Mutations in a nanobody against a Planctomycetota cyclodeaminase/cyclohydrolase domain-containing protein

Target sequence: MRQNTLEQFCEKLSAKTPTPGGGSVAALSGALACSLGSMVARFSKDDSTAERWDKRRNRFLDLILEDSQAYDGVSAVFKLAKEDPARPGRMQEALLKAAQPPAEGLRLIASFIAELAEFAPKAKGSVASDLAVSAYQSEAAGRGFLLNVRANTSMLKDKAVGAPLEAEAAKNLEALLAGTKRVREVVNG

Starting nanobody, numbered sequentially along the chain: QVQLQESGGGLVQAGGSLRLSCAASGGTSSFAAMGWFRQAPGKEREFVAASVKYLGRTYYADSVRGRFTISRDNAKNTVYLEMNSLKPEDTAVYYCAAPEDLDFGPEEPSYYDFWGQGTQVTVSS

Here is the predicted structure of the unmutated complex.
């Protein structure tokens, strides 16, 4: 998936197949947001910030595959026979594991937007619109990640197991939305 | 208690279409999955299709893939089976089912705890 051309990824995404799906799209949006951030940082002569955001971009690119792998883990358990000795408890384990990539993605994008908002005043001029695009991509990523956290945690039998991830994800989305607003205000002001 | 009620069965000519509905009432307001199974005379009950709440995924038996479409209306707690390009071998009683447990397998009938009474689908040549 990370090695696909854009066309190949979009073709796979639009096919009648379970992966890639919305979680992979959220991760791609995070990678695009960070890429725009790195570009803006380089135009502003802040190479150390650009390199930090390049590493974050690369982590989002890895999350594209990890989302598909987590789904494959859940899907594999769905196919086990009820009497299969590997079956007991496997669904709950797979669901909790599958919630981790989107939870990490949301943490990463919330942190990114906070850094972008701090950076935005330095980036006046010709690249200001790219900051706004980065903020819109960040919001899309975060909202997509929250949906995927909840898709997995809603199927957990013991709600106390999922509650910390859900609470953290909601808090990070709230912080993300506040940060995107701050970036847009700097760009428009 | 949970009750599942199928509707929409009937007689149709080969190549025709039917739409089955299954409404759930009583007990829980949301199931982790809702599935369709069928049983032809003298045959074992077999999996047809399932709609799983997890990421909105759907599962189909190979014999119906591309011809049947399952969909779910969560607000009405109803699952639908759109059956196109029907063949005489699709003739069966169609059953709606739902699991009680969140830890289930969508294609395995033994995971399904609640079953409807069934609706007859007859495809004539």
């Amino acid at each position: 998936m990370r090695q696909n051309t854009l066309e190949q990824f979009c073709e796979k995404l639009s096919a009648k197949t379970p992966t890639p799906g919305g979680g992979s799209v959220a991760a791609l949006s995070g990678a695009l947001a960070c890429s725009l951030g790195s570009m803006v940082a380089r135009f502003s002569k802040d190479d150390s910030t650009a390199e930090r955001w390049d590493k974050r971009r690369n982590r989002f690119l890895d999350l594209i595959l990890e989302d598909s792998q987590a789904y494959d883990g859940v899907s594999a358990v769905f196919k086990l026979a009820k009497e299969d000795p590997a079956r007991p408890g496997r669904m709950q384990e797979a669901l909790l594991k599958a919630a981790q990539p989107p939870a990490e993605g949301l943490r990463l994008i919330a942190s990114f937007i906070a850094e972008l908002a701090e950076f935005a005043p330095k980036a006046k001029g010709s690249v200001a619109s790219d900051l706004a695009v980065s903020a819109y991509q960040s919001e899309a990523a975060g909202r997509g990640f929250l949906l995927n956290v909840r898709a997995n945690t809603s199927m957990l039998k013991d709600k106390a197991v999922g509650a910390p991830l859900e609470a953290e994800a909601a808090k990070n989305l709230e912080a993300l939305l506040a940060g995107t607003k701050r970036v847009r205000e700097v760009v428009n002001g | 208690q949970v009750q599942l009620q199928e509707s929409g069965g009937g007689l149709v000519q080969a190549g025709g279409s039917l739409r089955l509905s299954c409404a759930a009432s009583g007990g829980t307001s949301s199931f982790a999955a809702m599935g369709w199974f069928r049983q032809a005379p003298g045959k074992e009950r077999e999996f047809v299709a399932a709609s799983v709440k997890y990421l909105g995924r759907t599962y189909y038996a190979d014999s119906v893939r591309g011809r049947f479409t399952i969909s779910r209306d969560n607000a009405k707690n109803t699952v639908y089976l759109e059956m196109n390009s029907l063949k005489p071998e699709d003739t069966a009683v169609y059953y709606c089912a739902a699991p009680e447990d969140l830890d289930f397998g969508p294609e395995e009938p033994s995971y399904y705890d609640f079953w409807g009474q069934g609706t007859q689908v007859t495809v004539s040549s």

All structures and binding outcomes here were predicted from models of the interface, and none was measured.

1. The first mutant was p.Leu55Lys/p.Arg57Met/p.Tyr59Phe, and its predicted consequence for binding was a gain. In CDR2, Lys55 kept leucine's packing against target Tyr71, adding a salt bridge to target Asp67 and a hydrogen bond to Asn148. Met57 gave up arginine's bond to the target Pro18 backbone and lay along Tyr71, Ser75 and Phe78, the last also met by binder Phe59. Nonpolar side chains probably suited this aromatic patch, although no mutation was isolated. This became the working design.

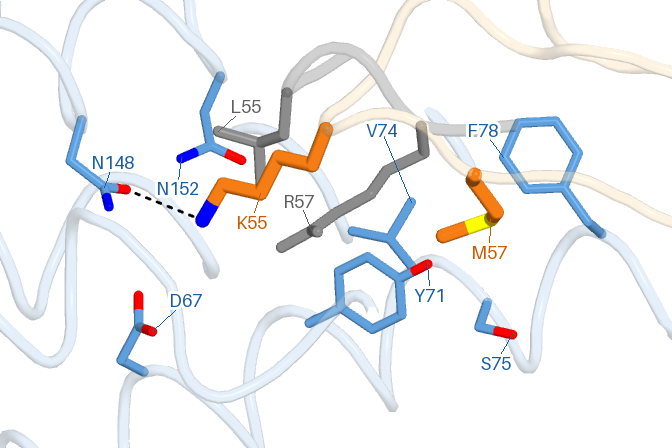
Mutations p.Leu55Lys/p.Arg57Met, with old side chains gray and new ones orange, near target Asp67, Tyr71, Phe78 and Asn148 in blue. Each close-up shows one of several predicted models, with close polar atoms joined by dashes; some don't hold up in repeat predictions, and the text doesn't count them.

2. Placed in the working design, p.Gly105Trp seemed inconsequential for predicted binding. The CDR3 glycine had only grazed target Phe78 and Arg87, whereas tryptophan rested on both and hydrogen-bonded to the target Val77 backbone. The added contacts did not explain the unchanged result, and glycine stayed.

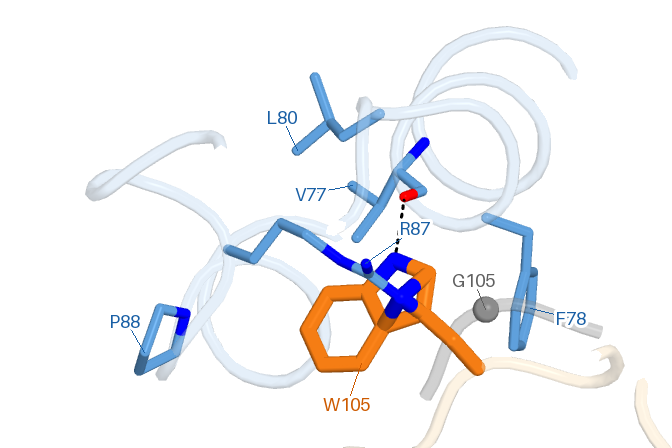
Mutation p.Gly105Trp beside target Val77, Phe78 and Arg87.

3. CDR3 received p.Asp101Gly/p.Gly105Asn/p.Ser110Leu, and the predicted outcome was a steep decline. Asp101 had formed a salt bridge with target Lys157, and binder Ser110 a hydrogen bond with target Lys82. Losing these may have mattered, but the mutant could not be placed reliably on the target.

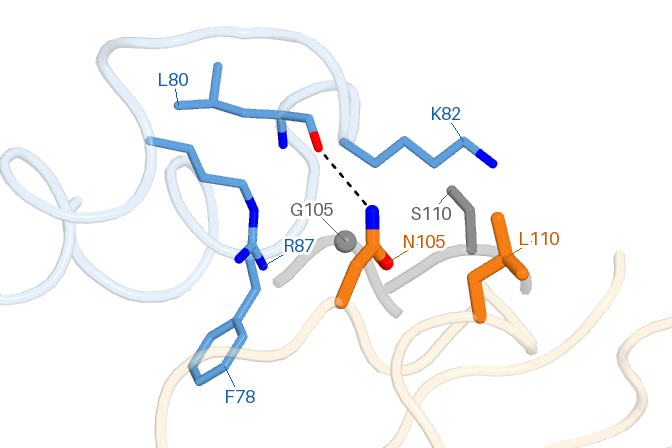
Mutations p.Gly105Asn/p.Ser110Leu with target Phe78, Lys82 and Arg87.

4. When p.Met57Tyr was applied, binding was expected to weaken greatly. Methionine had fitted against target Tyr71, Ser75 and Phe78. A rigid ring may have been too bulky there, though no dependable model of the complex emerged to show it.

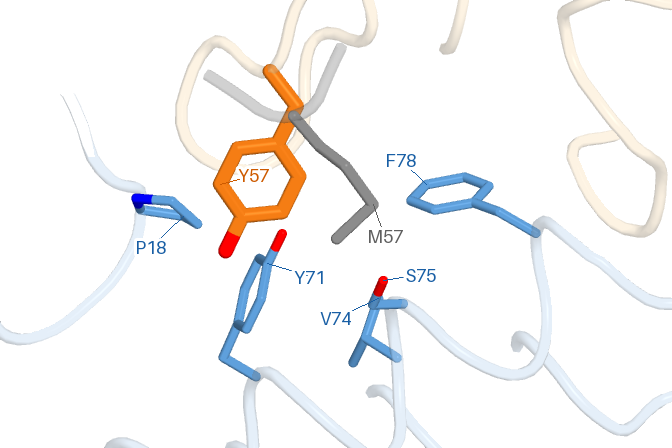
Mutation p.Met57Tyr with target Tyr71, Ser75 and Phe78.

5. The p.Asp101Ile/p.Leu102Phe mutant was predicted to bind worse. Ile101 still touched target Lys157 but could not pair with its charge. Binder Phe102 kept leucine's contacts, reached target Met91 and Leu95, and bonded through its backbone to target Gln92. The wider hydrophobic contact apparently did not repay the lost salt bridge.

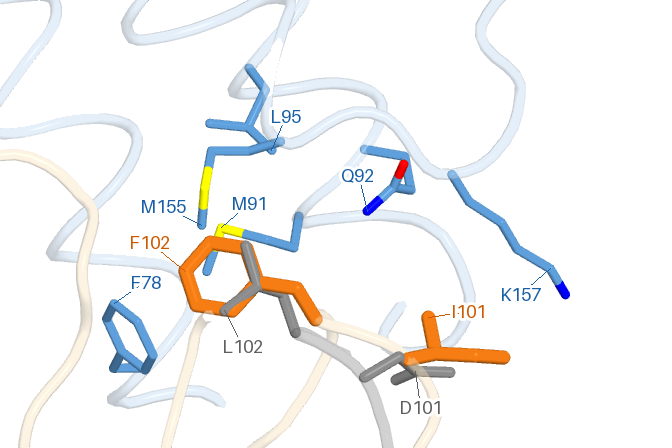
Mutations p.Asp101Ile/p.Leu102Phe near target Met91, Leu95 and Lys157.

6. For p.Phe104Leu, the computed consequence for complex formation was a loss. This CDR3 position kept its backbone hydrogen bond to target Arg87 but no longer leaned on target Phe78, suggesting that leucine lacked the ring's reach and flat surface.

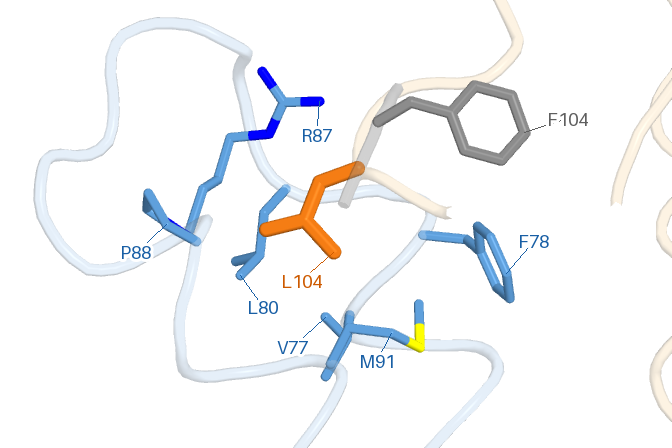
Mutation p.Phe104Leu beside target Phe78 and Arg87.

7. In the working design, p.Asp101Glu/p.Leu102Thr/p.Phe104His appeared unfavorable to predicted binding. Glutamate preserved the salt bridge to target Lys157. However, threonine lost leucine's hold on target Phe78 and Met155, and histidine also let go of Phe78. Polar side chains were probably poor partners for that hydrophobic surface.

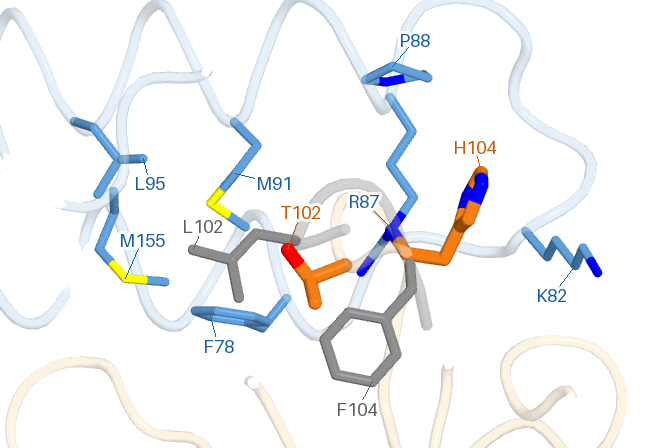
Mutations p.Leu102Thr/p.Phe104His near target Phe78, Arg87 and Met155.

8. The mutation p.Pro106Gly was made in CDR3, and modelled binding improved. Proline's packing against target Phe78 largely disappeared, and the binder shifted. Binder Ala50 now met target Phe78, while binder Phe104 left that ring to sit among target Val74, Met91, Leu95 and Met155. The salt bridge to target Lys157 passed from binder Asp101 to Asp103. Glycine's flexibility plausibly let the loop settle better, and it joined the working design.

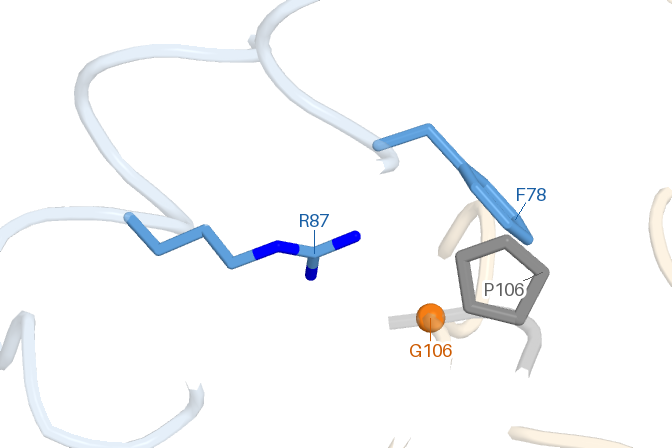
Mutation p.Pro106Gly beside target Phe78 and Arg87.

9. With p.Leu102Val/p.Asp103Thr/p.Tyr111Phe applied, binding was expected to weaken. The shorter valine scarcely reached target Met155 and Lys157, and threonine gave up the salt bridge to that lysine, although binder Asp101 recovered one. Phenylalanine lost tyrosine's hydrogen bonds to the backbone of target Ala81 and Lys82. Any of these losses could have contributed.

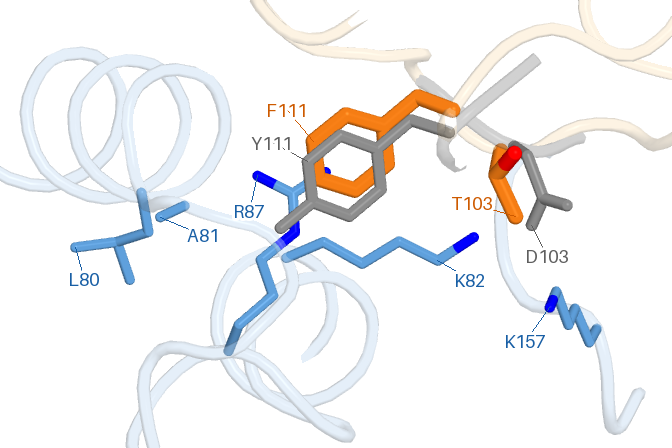
Mutations p.Asp103Thr/p.Tyr111Phe near target Ala81, Lys82 and Lys157.

10. The p.Phe59Leu/p.Gly105Met mutant was predicted to bind far worse. Phe59 had spanned target Ser75, Phe78 and Lys79, but leucine reached only Phe78. Methionine kept the backbone bond to target Arg87 and added contact with Phe78, which binder Ala50 lost. Reduced coverage by CDR2 and crowding in CDR3 were both plausible causes.

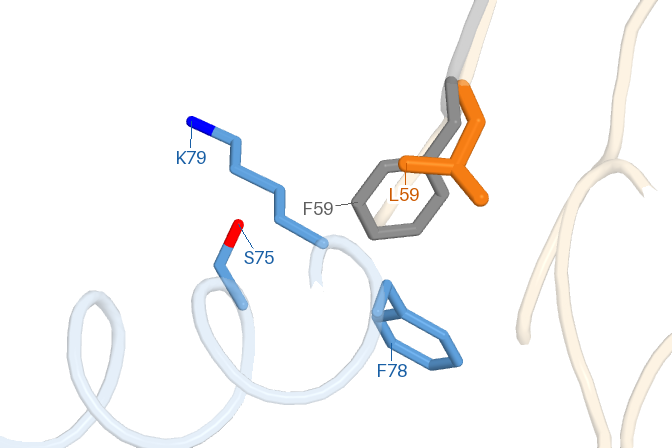
Mutation p.Phe59Leu beside target Ser75, Phe78 and Lys79.

11. The predicted consequence of p.Gly105Asp for binding was a loss. Aspartate formed no salt bridge with nearby target Lys82 or Arg87, and glycine's backbone bond to that arginine vanished. Binder Phe104 also parted from target Val74, suggesting that the new side chain disturbed the loop.

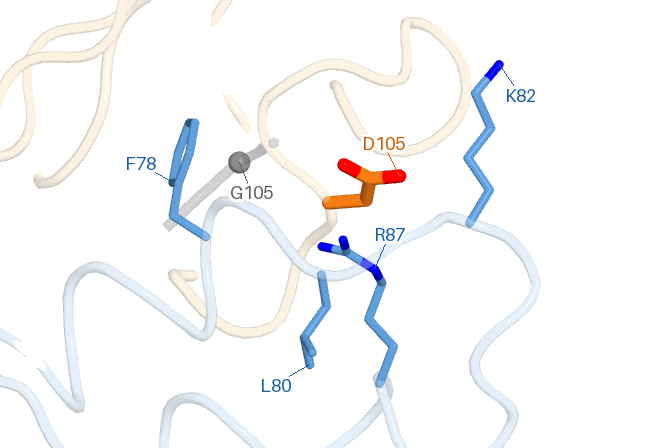
Mutation p.Gly105Asp near target Phe78, Lys82 and Arg87, with the old binder laid onto the new pose.

12. Introducing p.Ala50Ser seemed to make little difference to computed binding. Both small CDR2 side chains rested against target Phe78, so the hydroxyl was apparently tolerated without finding a partner. Alanine was retained.

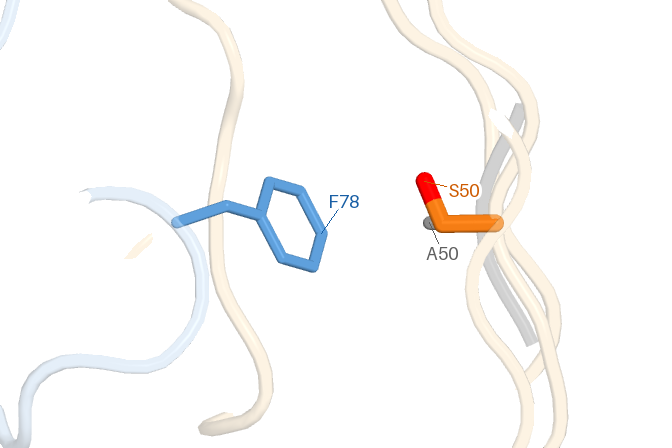
Mutation p.Ala50Ser beside target Phe78.

13. The binder received p.Tyr54Leu/p.Leu102Ala, and predicted binding declined sharply. Tyr54 in CDR2 had nestled among target Val74, Leu95, Ala151 and Asn152, hydrogen-bonding to the last, while binder Leu102 had covered target Met155 and Lys157. Shrinking both probably weakened two anchors, but the mutant's placement was too uncertain to confirm this.

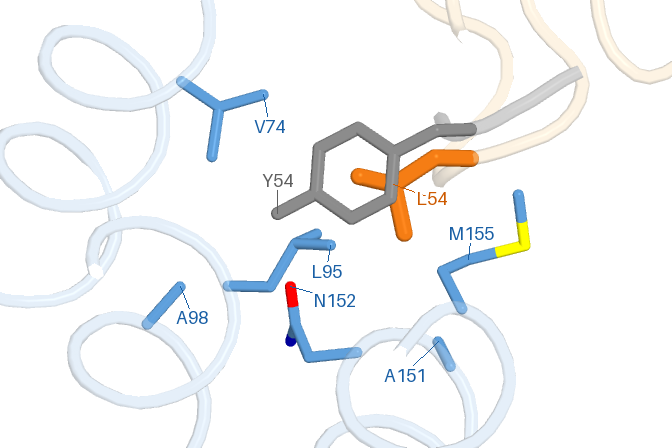
Mutation p.Tyr54Leu with target Val74, Leu95, Ala151 and Asn152.

14. Once p.Phe104Pro/p.Glu108Ala/p.Ser110Asn was applied, binding was expected to weaken severely. Of phenylalanine's hydrophobic partners, proline retained only target Met91, and binder Leu102 lost target Met155 and Lys157. Contacts at binder positions 108 and 110 changed little. That pointed toward the small, rigid proline, although it was not tested alone.

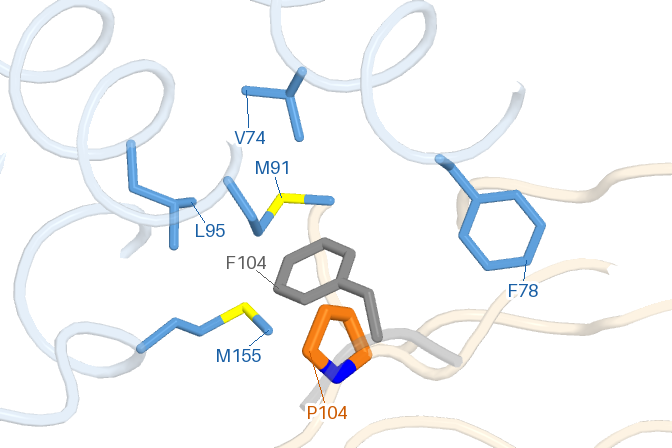
Mutation p.Phe104Pro among target Val74, Met91, Leu95 and Met155.

15. The p.Glu108Asp/p.Tyr111Phe mutant was predicted to bind better. In CDR3, glutamate had merely touched target Lys82, whereas the shorter aspartate also formed a salt bridge. Phenylalanine gave up tyrosine's bonds to the target backbone but stayed against target Lys82 and Arg87, and binder framework residue Phe47 reached target Phe78. The new charge pair may have outweighed the lost bonds, though neither mutation was isolated. Both entered the working design.

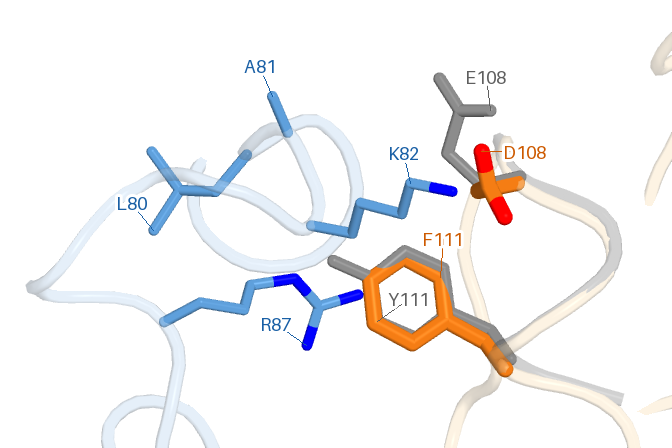
Mutations p.Glu108Asp/p.Tyr111Phe near target Ala81, Lys82 and Arg87.

16. For p.Gly105Ser, the modelled consequence for binding was a large loss. As with aspartate, the backbone bond to target Arg87 disappeared. Binder Phe104 took over that bond, but traded target Val74 and Leu95 for Phe78. Position 105 had accepted tryptophan while binder Pro106 was present, so its apparent need for glycine may have arisen with the shifted pose.

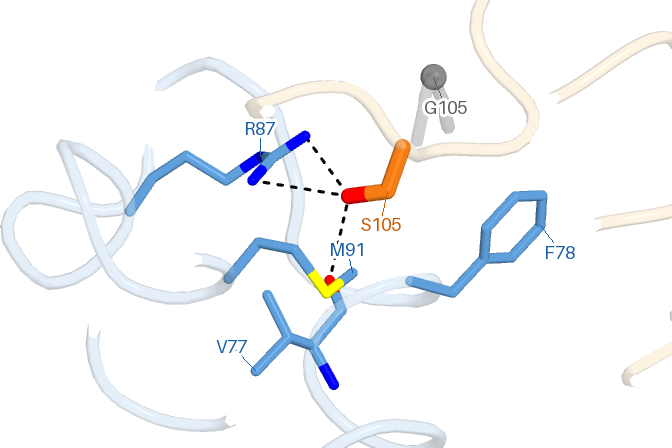
Mutation p.Gly105Ser beside target Phe78 and Arg87.

17. In the working design, p.Met57Leu/p.Asp103Trp/p.Gly106Ile seemed strongly unfavorable to predicted binding. Leucine exchanged target Val74 for Phe78. Tryptophan replaced a salt bridge with packing against target Pro88, Met91, Gln92 and Lys157, and isoleucine gained packing and a backbone bond with target Phe78. The binder shifted, however, pulling its Phe47 and Ala50 away from that ring. The added bulk may have spoiled the overall fit despite the new contacts.

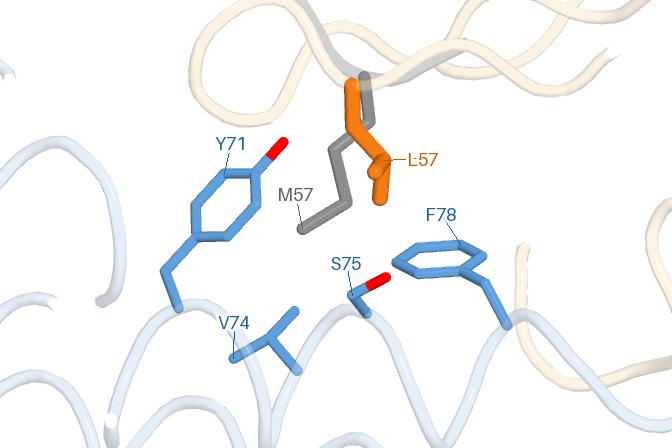
Mutation p.Met57Leu beside target Tyr71, Val74, Ser75 and Phe78.

The best design overall was mutant 15, carrying p.Leu55Lys/p.Arg57Met/p.Tyr59Phe/p.Pro106Gly/p.Glu108Asp/p.Tyr111Phe. Its interface was modelled with confidence, and it was predicted to bind far better than the starting nanobody.

Final sequence: QVQLQESGGGLVQAGGSLRLSCAASGGTSSFAAMGWFRQAPGKEREFVAASVKYKGMTFYADSVRGRFTISRDNAKNTVYLEMNSLKPEDTAVYYCAAPEDLDFGGEDPSFYDFWGQGTQVTVSS

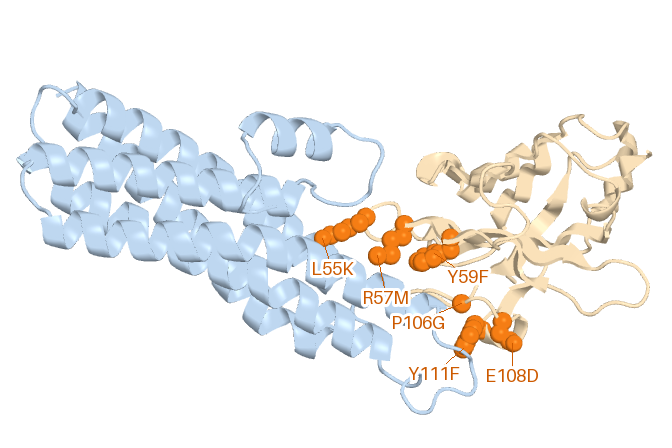
The final complex, with the target pale blue, the binder pale orange and side chains that differ from the start as orange spheres.

The predictions favored a binder that covered the target's hydrophobic helical surface. Binder Phe47, Ala50, Val52 and Phe59 gathered around target Phe78, while the flexible binder Lys55 and Met57 lay against target Tyr71. Aromatic side chains at binder positions 54 and 104 shared target Val74 and Leu95, and leucine at 102 reached target Met155. Polar pairs completed the site, with binder Tyr54, Lys55, Asp103 and Asp108 meeting target Asn152, Asn148, Lys157 and Lys82, respectively.

The models also preferred glycine at binder positions 105 and 106, with the backbone of 105 bonded to target Arg87. They disfavored tyrosine at 57, leucine at 104 and, once 106 was glycine, aspartate or serine at 105. Smaller or more polar replacements for binder Tyr54, Phe59 and Leu102 also fared poorly, though they were tried only in combinations. Extra contacts from bulkier side chains did not by themselves bring better predicted binding.